The target is a DUF5063 domain-containing protein from Bacteroidota, and the binder is a 76-residue minibinder.

Target sequence: MNLYTKNIVEFVTVGVEYCAFMEHSDEKQSQVFIEVMQKLLPLLYMKTAMLEKPIPVGDDDIQVFVTESDYEAIKQSVSRLVAANDAYYDGESAASISENLTDIYQDIKNFTLNYKEGNQAVSNDALYSCIENFETYWGKQLLNALKHIHEIRYNPQNDENDDNNISIDNY

Starting binder sequence: MDREEARRALREFVEKAESMDSKDFYYEMARIIARYGEVEDMQEFIALYAAEVAENPYGISREKLLELIKAFLRRR

Here is the predicted structure of the unmutated complex.
């Protein structure tokens, strides 16, 4: 923990920013959301990858703060915002930007709230869990979503159901 | 939590910073960010800090972080 304390505070900062941006997605225009996520996702990935996974200290209770209702509200907000761009093929299966980003939100938000509310032992174990989840599932989801976001940003005519000729003001 | 409480926490952090060892410094900063992360004024600071992190991918110095906090506190 001590050796990587600077990296941890920067990860928390980027994580809180990511969660705040997701929580205010209903206030954004689609183009703004895409452009910000294009930059924020690589930053989040890098800061997570720079962390060294701590040794968990025990059986301390890591709380689950993001409810199913919270998750669905965030997901629906993002889905409405990206509209037809939500669904994509990730190279193996049908995927969803709103699901990818909300899965990441859920894990990051749970981590930051345990970090806020917990003692050092709880914070250590929450960090371990978050890095474990990054390694096992949402790190790949982040990269898949980022690839599709890149295509939305730079190759709009390649999207079969994309209404790229719609004015940005319609979002 | 209101705007003044978040700004007070940052002012107190800056005042204590010289007496903190490295572990306490970064731990306390991370807890302030997590504690006040939903306060609108703090969200503005967090966005500025995240932008600085993006410009310095291997991290910013303790001194630079303190400069960011002080500059933010001078803003109305």
């Amino acid at each position: 923990m001590n050796l990587y304390t600077k990296n941890i505070v920067e990860f928390v900062t980027v994580g809180v920013e990511y969660c705040a941006f997701m929580e205010h997605s209903d206030e954004k225009q689609s183009q703004v959301f895409i452009e910000v996520m294009q930059k924020l996702l690589p930053l989040l990935y890098m800061k997570t990858a720079m962390l060294e996974k701590p040794i968990p200290v025990g059986d301390d209770d890591i709380q689950v703060f993001v409810t199913e209702s919270d998750y669905e509200a965030i997901k629906q907000s993002v889905s409405r915002l990206v509209a037809a761009n939500d669904a994509y093929y990730d190279g193996e299966s049908a995927a969803s930007i709103s699901e990818n980003l909300t899965d990441i939100y859920q894990d990051i938000k749970n981590f930051t709230l345990n970090y806020k509310e917990g003692n050092q032992a709880v914070s250590n174990d929450a960090l371990y869990s978050c890095i474990e989840n990054f390694e096992t599932y949402w790190g790949k989801q982040l990269l898949n979503a980022l690839k599709h976001i890149h295509e939305i940003r730079y190759n709009p005519q390649n999207d079969e159901n994309d209404d790229n000729n719609i004015s940005i003001d319609n979002y | 939590m209101d705007r003044e409480e978040a700004r007070r926490a940052l002012r107190e952090f800056v005042e204590k910073a010289e007496s903190m060892d490295s572990k306490d410094f970064y731990y306390e900063m991370a807890r302030i960010i997590a504690r006040y992360g939903e306060v609108e004024d703090m969200q503005e600071f967090i966005a500025l800090y995240a932008a600085e992190v993006a410009e310095n991918p291997y991290g910013i110095s303790r001194e630079k972080l303190l400069e960011l906090i002080k500059a933010f506190l001078r803003r109305r």

Structures and outcomes alike are computed, not measured: each change in binding reflects how a structure prediction model rated that variant's interface, and whether any of these designs really binds is unknown.

The first step combined R to V at position 35 with I to K at position 60. It seems that this variant is predicted to bind the target less strongly than the reference, here the starting design. In helix 2, V35 rested on the target's K116, which R35 had only grazed. In a loop, the backbone of residue 60 kept its hydrogen bond to E10 but lost the one to K6. A charged lysine may suit this spot less well than a greasy isoleucine. The starting design stayed the reference.

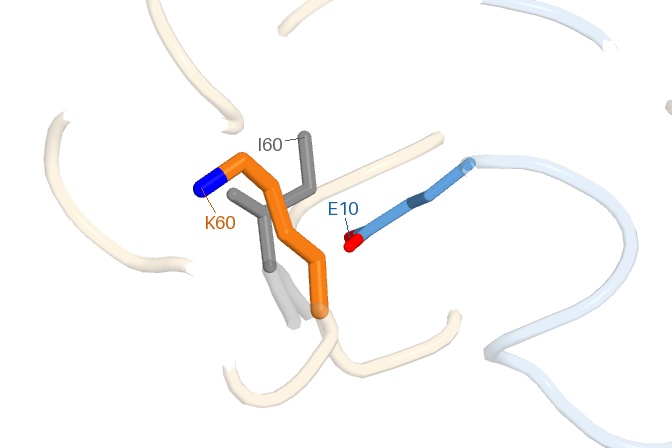
I to K at position 60, near the target's E10, with the old side chain in gray, the new one in orange and target residues in blue. Here and below, any dashes link polar atoms that lie close in one sampled model; the discussion ignores those that don't recur across predictions.

The second step paired R to Q at position 31 with V to Y at position 53. Applied to this binder, the two were predicted to yield a much looser binder of the target. The side chain of R31, in helix 2, had hydrogen-bonded to the backbone of the target's Y115, K116 and G118; Q31 kept only Y115. In helix 3, Y53 touched more of the target than V53 had, including T13 and L43, but A50 lost its contact with E17. The shorter, uncharged glutamine probably replaces arginine poorly. The reference was unchanged.

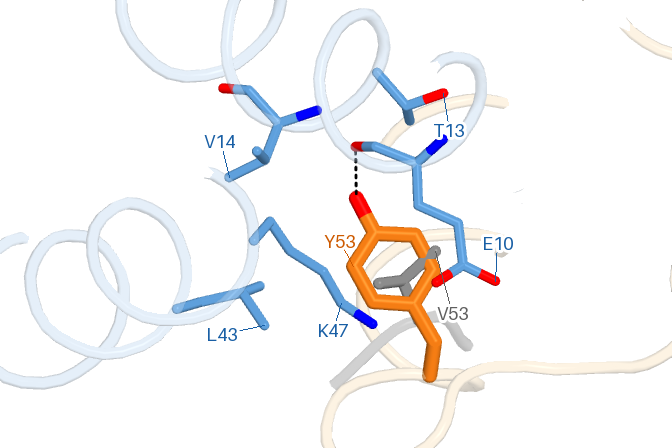
V to Y at position 53, beside the target's E10, T13, V14, L43 and K47.

Consider Y to F at position 26 together with I to S at position 60. Relative to the reference, the predicted affinity for the target was greatly lowered. F26, in helix 2, still lay against T5, K6 and V9 and also reached Y4, so lost contact there doesn't explain the drop. At position 60 the backbone bond to K6 disappeared while the one to E10 remained, and I46 no longer met T13. Small, polar serine gives up isoleucine's greasy bulk, which may have contributed. Neither mutation was kept.

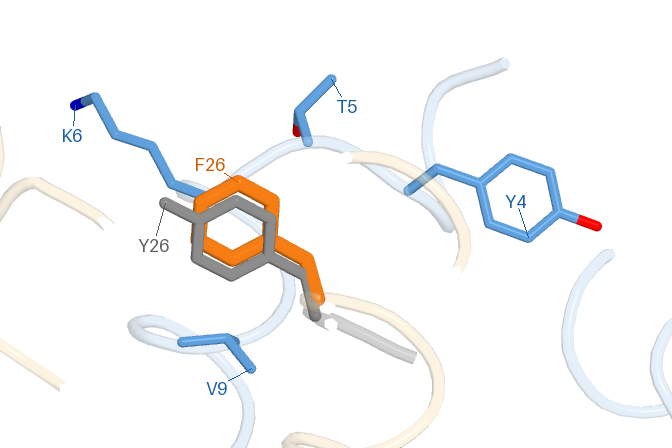
Y to F at position 26, facing the target's Y4, T5, K6 and V9.

The fourth step made three mutations: K to V at position 23, R to H at position 31 and G to A at position 59. It seems that the variant is predicted to bind the target far less strongly than the reference. Its modelled placement was too uncertain for contacts to be read. In the reference, K23 and G59 only brushed the target, whereas R31's side chain held three backbone positions. Histidine is shorter than arginine and less reliably charged, so losing that grip is a plausible part of the problem. The reference stood.

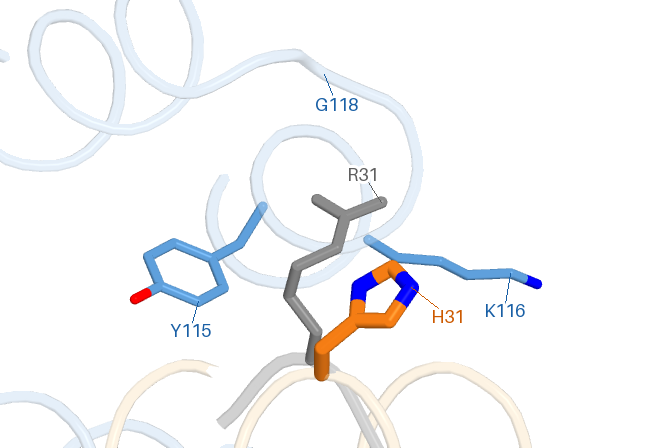
R to H at position 31, with the variant laid onto the earlier design's pose near the target's Y115, K116 and G118.

Next came Y to F at position 27 and P to V at position 57. Applied to this binder, they were predicted to yield a much looser binder of the target. In helix 2, F27 kept its contact with Q120 and added Y115. In the loop before helix 4, V57 still sat against M46 but lost its backbone hydrogen bond to K47, and I60 lost its own to K6. Those missing bonds may matter more than the extra aromatic contact. The reference remained as it was.

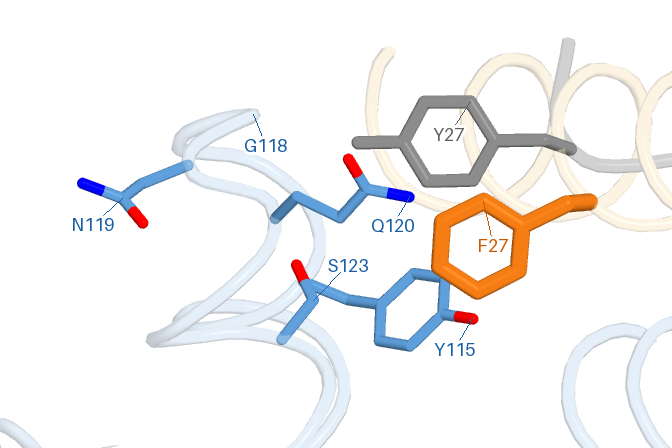
Y to F at position 27, near the target's Y115, G118, N119, Q120 and S123.

Consider A to L at position 30 with Y to V at position 58. Relative to the reference, the predicted affinity for the target was neither raised nor lowered. From helix 2, L30 covered Y4 and V12 as well as the V9 and Y115 that A30 had already met. V58, in a loop, made only passing contact with the target, much as Y58 had. I33 lost its contact with V16, which may have offset the gain from a larger greasy side chain. The mutations were not carried forward.

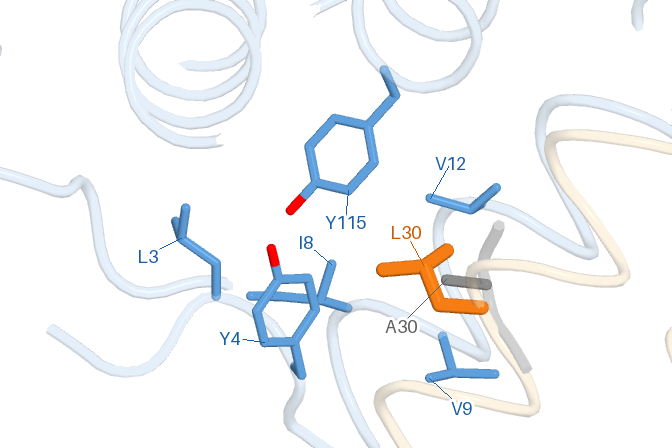
A to L at position 30, among the target's L3, Y4, I8, V9, V12 and Y115.

The seventh step brought A to D at position 30, E to L at position 38 and V to E at position 53. It seems that the variant is predicted to bind the target far less strongly than the reference. No dependable placement emerged, so its contacts can't be compared. In the reference, A30 and V53 were small or greasy contact residues, and E38, in a loop, formed a salt bridge with the target's K109 despite lying near the like-charged E23. Putting acids at positions 30 and 53 probably buries unwelcome charge. The reference held.

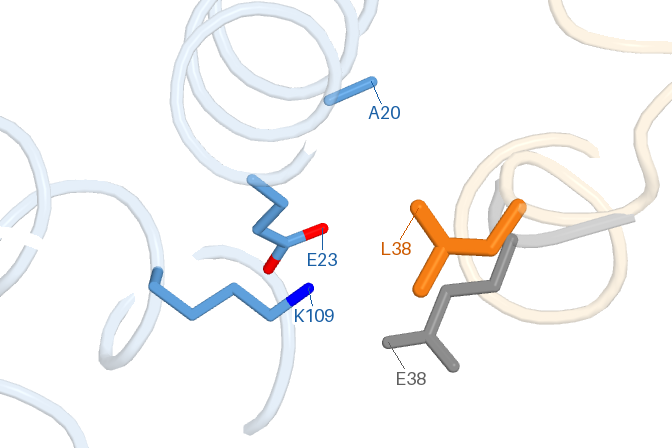
E to L at position 38, with the variant laid onto the earlier design's pose near the target's A20, E23 and K109.

The following step tried V to I at position 53 and I to L at position 60. Applied to this binder, they were predicted to yield a tighter binder of the target. I53, in helix 3, kept E10 and K47 and added T13 and V14. L60 held its backbone hydrogen bond to E10 but not the one to K6. Isoleucine's extra bulk may fill the surface around position 53 better, though the step doesn't separate the two mutations. Both were carried forward, making this design the new reference.

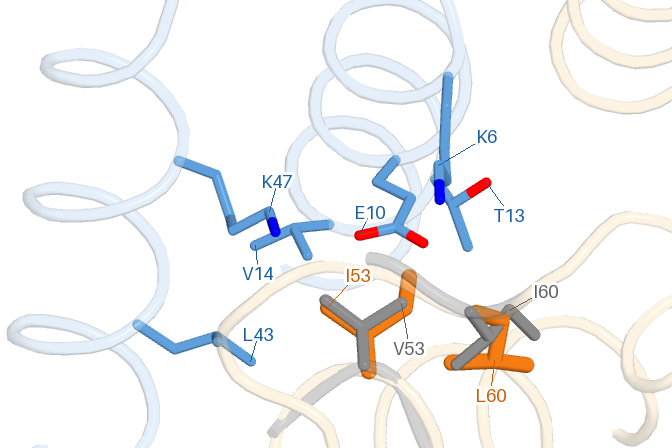
V to I at position 53 and I to L at position 60, near the target's K6, E10, T13, V14, L43 and K47.

Consider K to I at position 23, R to E at position 35 and I to V at position 53. Relative to the reference, the predicted affinity for the target was greatly lowered. The binder moved to a different pose. V53 now met V16 instead of E10, T13, V14 and K47, and the helix 2 residues I23 and E35 had no lasting contact. Y26, I46 and A50 each lost a contact too. Valine's smaller side chain may anchor this region less well, but the shift can't be pinned on one mutation. L60 and I53 stayed in the reference.

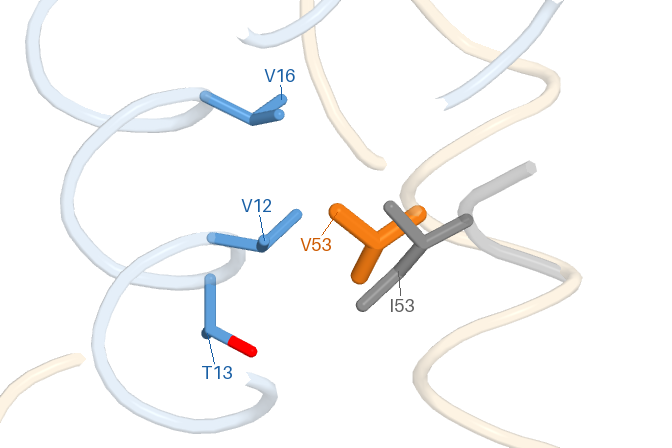
I to V at position 53, with the earlier binder laid onto the variant's pose near the target's V12, T13 and V16.

The tenth step joined Y to L at position 27, E to L at position 38 and Q to N at position 43. It seems that the variant is predicted to bind the target less strongly than the reference. L27 met T5 rather than Y4 and Q120. L38 touched V16 and A20 but gave up the salt bridge with K109, while N43, in helix 3, grazed only E17 where Q43 had also reached A20 and H24. Losing that charge pairing may have outweighed leucine's new greasy contacts. The reference was unchanged.

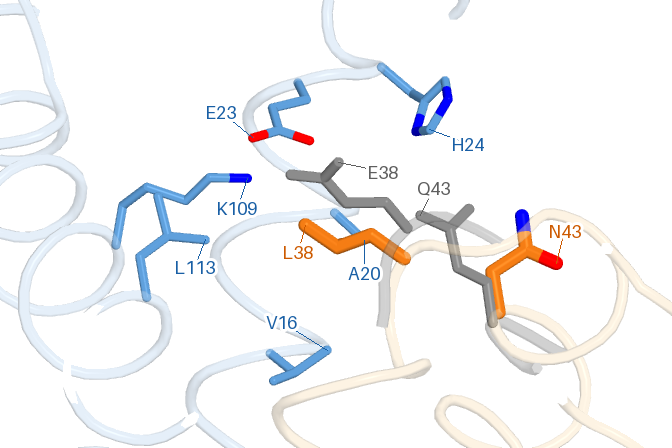
E to L at position 38 and Q to N at position 43, near the target's V16, A20, E23, H24, K109 and L113.

Next were Y to M at position 26, Y to I at position 27 and L to Y at position 60. Applied to this binder, they were predicted to yield a much looser binder of the target. M26 kept K6 and V9 but lost T5; I27 dropped Y4 and Q120 and merely brushed Y115. Y60 kept its backbone bond to E10, and R31 gained a hydrogen bond to S123. Replacing two aromatic residues in helix 2 probably weakened its hold. None of the three was adopted.

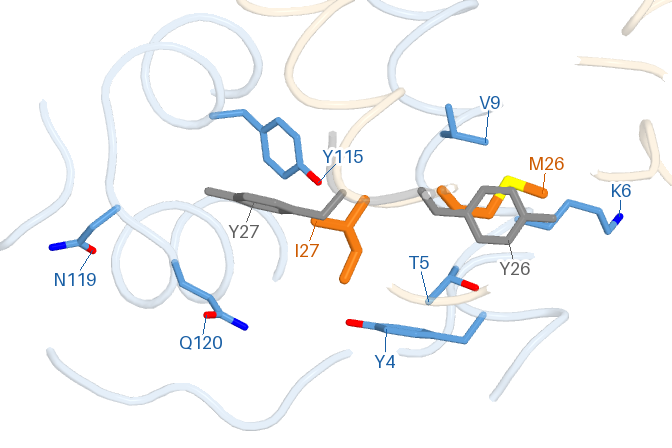
Y to M at position 26 and Y to I at position 27, near the target's Y4, T5, K6, V9, Y115, N119 and Q120.

Consider K to L at position 23, Y to F at position 27 and I to V at position 53. Relative to the reference, the predicted affinity for the target was greatly lowered. The modelled complex was too unsure to show what the new side chains did. In the reference, K23 skimmed N2 and Y4, Y27 touched Y4 and Q120, and I53 covered E10, T13, V14 and K47. Trimming isoleucine to valine may have cost some of that cover. The reference kept its residues.

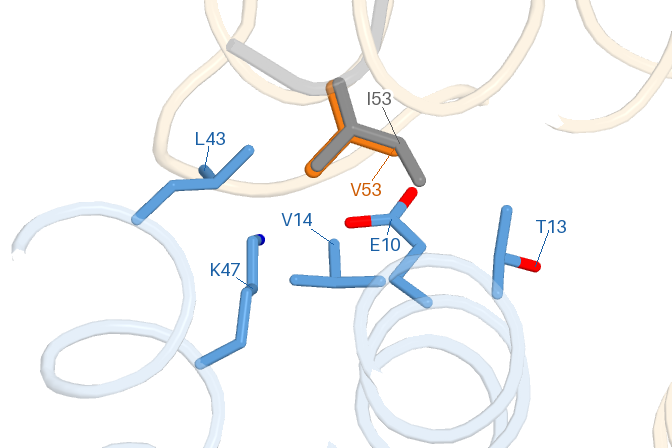
I to V at position 53, near the target's E10, T13, V14, L43 and K47.

The thirteenth step shortened two side chains: E to D at position 38 and I to A at position 53. It seems that the variant is predicted to bind the target less strongly than the reference. D38 had no lasting contact, so the salt bridge with K109 was gone. A53 only skimmed E10, L43, M46 and K47, although nearby Y49 gained E10. Both side chains may simply be too short for their places. The reference stayed put.

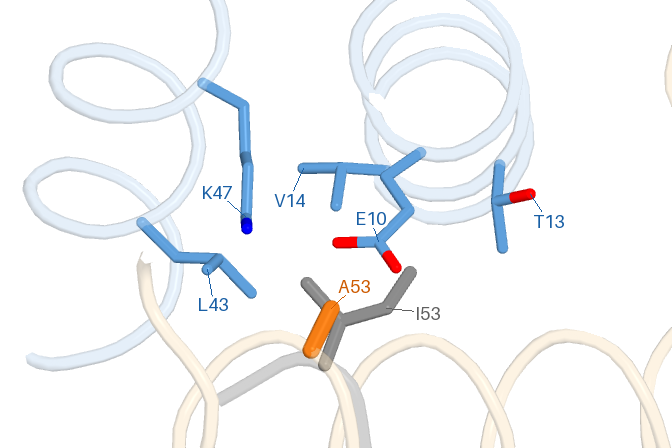
I to A at position 53, near the target's E10, T13, V14, L43 and K47.

Then came Y to F at position 27, M to L at position 29 and P to V at position 57. Applied to this binder, they were predicted to yield a much looser binder of the target. F27 exchanged Y4 for Y115 and kept Q120, L29 still met V9, and R31 gained Y115. V57 sat against M46 and made a backbone hydrogen bond to K47. These contacts look no poorer than before, so they don't explain the fall. The mutations were dropped.

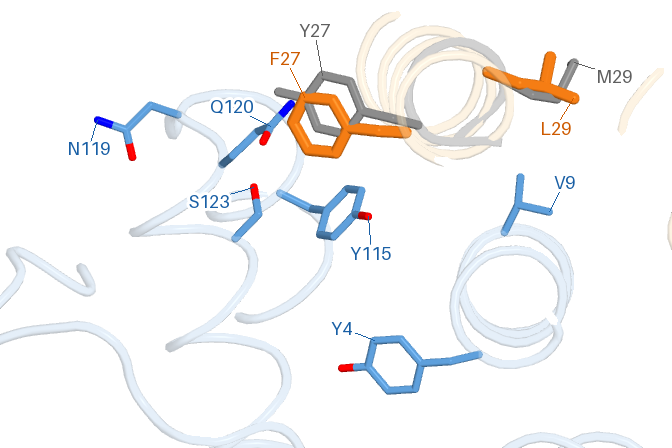
Y to F at position 27 and M to L at position 29, near the target's Y4, V9, Y115, N119, Q120 and S123.

Consider A to V at position 34 and L to V at position 60. Relative to the reference, the predicted affinity for the target was raised. V34, in helix 2, met the same Y115 and K116 as A34, with a larger greasy side chain. The backbone of V60 bonded to both K6 and E10, where L60's had reached only E10. Y27 lost Q120. The added bulk at position 34 may help, but the two mutations weren't tested apart. Both entered the new reference.

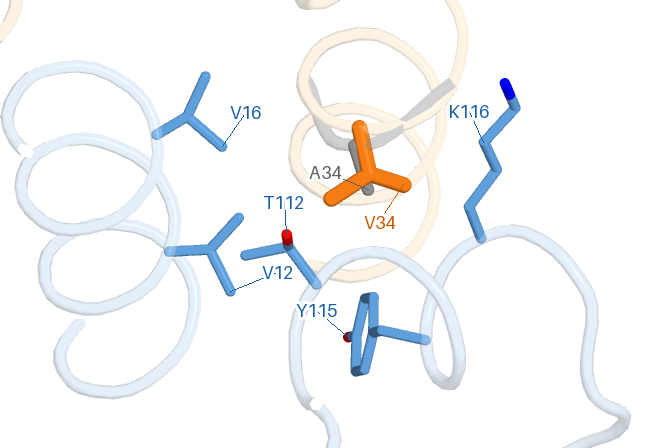
A to V at position 34, near the target's V12, V16, T112, Y115 and K116.

The next step changed helix 3 twice, with Q to T at position 43 and I to H at position 46. It seems that the variant is predicted to bind the target less strongly than the reference. T43 still brushed E17 and A20 but no longer H24. H46 kept V16 and lost E17, while A30 and I33 lost contacts with V9 and V12. A polar histidine is probably a poorer partner for V16 than isoleucine. The reference was retained.

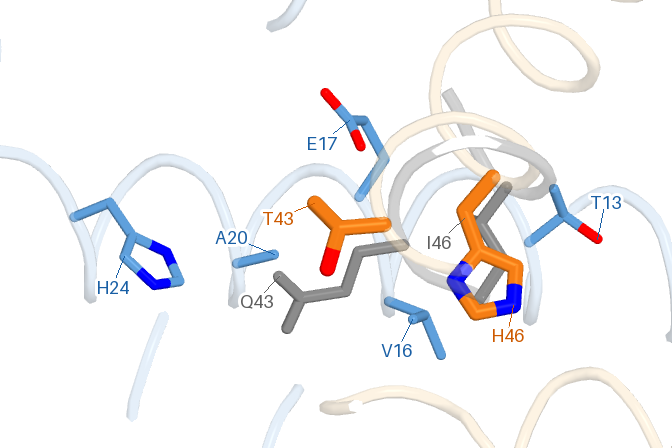
Q to T at position 43 and I to H at position 46, near the target's T13, V16, E17, A20 and H24.

The seventeenth step combined D to S at position 21, A to G at position 30 and F to H at position 72. Applied to this binder, they were predicted to yield a tighter binder of the target. Positions 21, in a loop, and 72, in helix 4, had no lasting target contact before or after. G30 only grazed Y4 and V9. V34 gained Y4 and I46 gained T13, but K23, Y26 and M29 each lost a contact. This mixed picture doesn't explain the gain. All three mutations joined the reference.

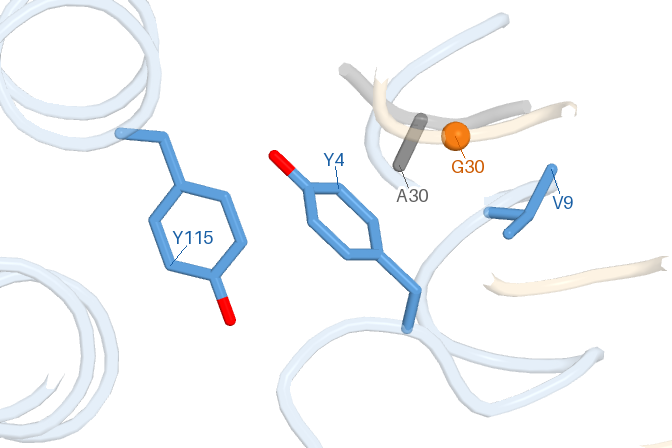
A to G at position 30, near the target's Y4, V9 and Y115.

Consider V to N at position 34 with E to A at position 38. Relative to the reference, the predicted affinity for the target was greatly lowered. N34 kept Y115 and K116 but lost Y4, and A38 could not form the salt bridge with K109. Y26 regained T5. Losing a charged partner for K109 is a likely cost, alongside placing a polar side chain where valine had been. Neither mutation was kept.

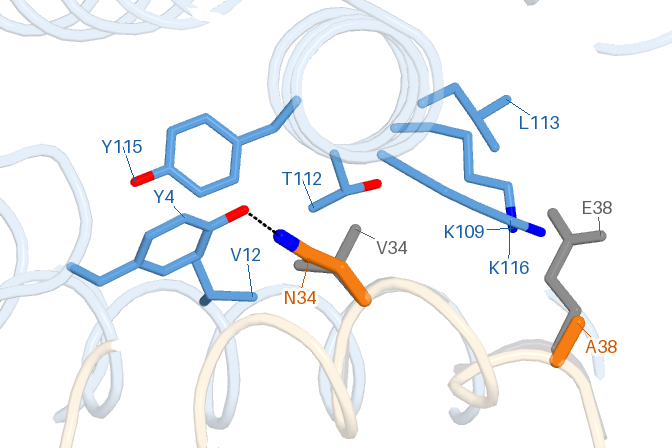
V to N at position 34 and E to A at position 38, near the target's Y4, V12, K109, T112, L113, Y115 and K116.

That was the last step, so the best design overall is the one from the seventeenth, predicted to bind far more strongly than the start. It carries S21, G30, V34, I53, V60 and H72.

Final binder sequence: MDREEARRALREFVEKAESMSSKDFYYEMGRIIVRYGEVEDMQEFIALYAAEIAENPYGVSREKLLELIKAHLRRR

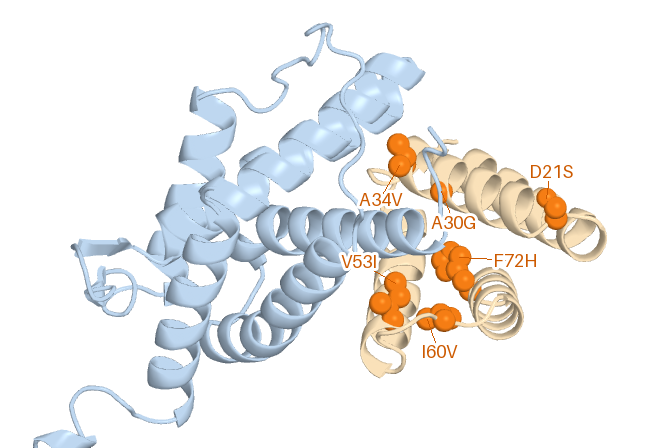
The whole final complex, with the target in pale blue, the binder in pale orange and the side chains that differ from the start as orange spheres.

What does this target want from a binder? The predictions favor isoleucine at position 53, against E10, T13, V14 and K47; valine, alanine, tyrosine and glutamate there all appeared in weaker variants, always with other mutations. Position 60 favors a greasy, aliphatic residue, while lysine, serine and tyrosine came with losses. Valine looks good at position 34, beside Y4, Y115 and K116, and asparagine doubtful.

Keeping glutamate at position 38 to pair with K109 is also favored: leucine, aspartate and alanine all came with losses. So is keeping R31, Y26 and Y27 in helix 2 and I46 in helix 3, though no replacement there was tested alone. Position 30 tolerated leucine and glycine, but aspartate came with a large loss. Above all, the predictions advise against acids at positions 30 and 53, and against judging a mutation by its contact list alone: several variants gained contacts and were still predicted to bind less well.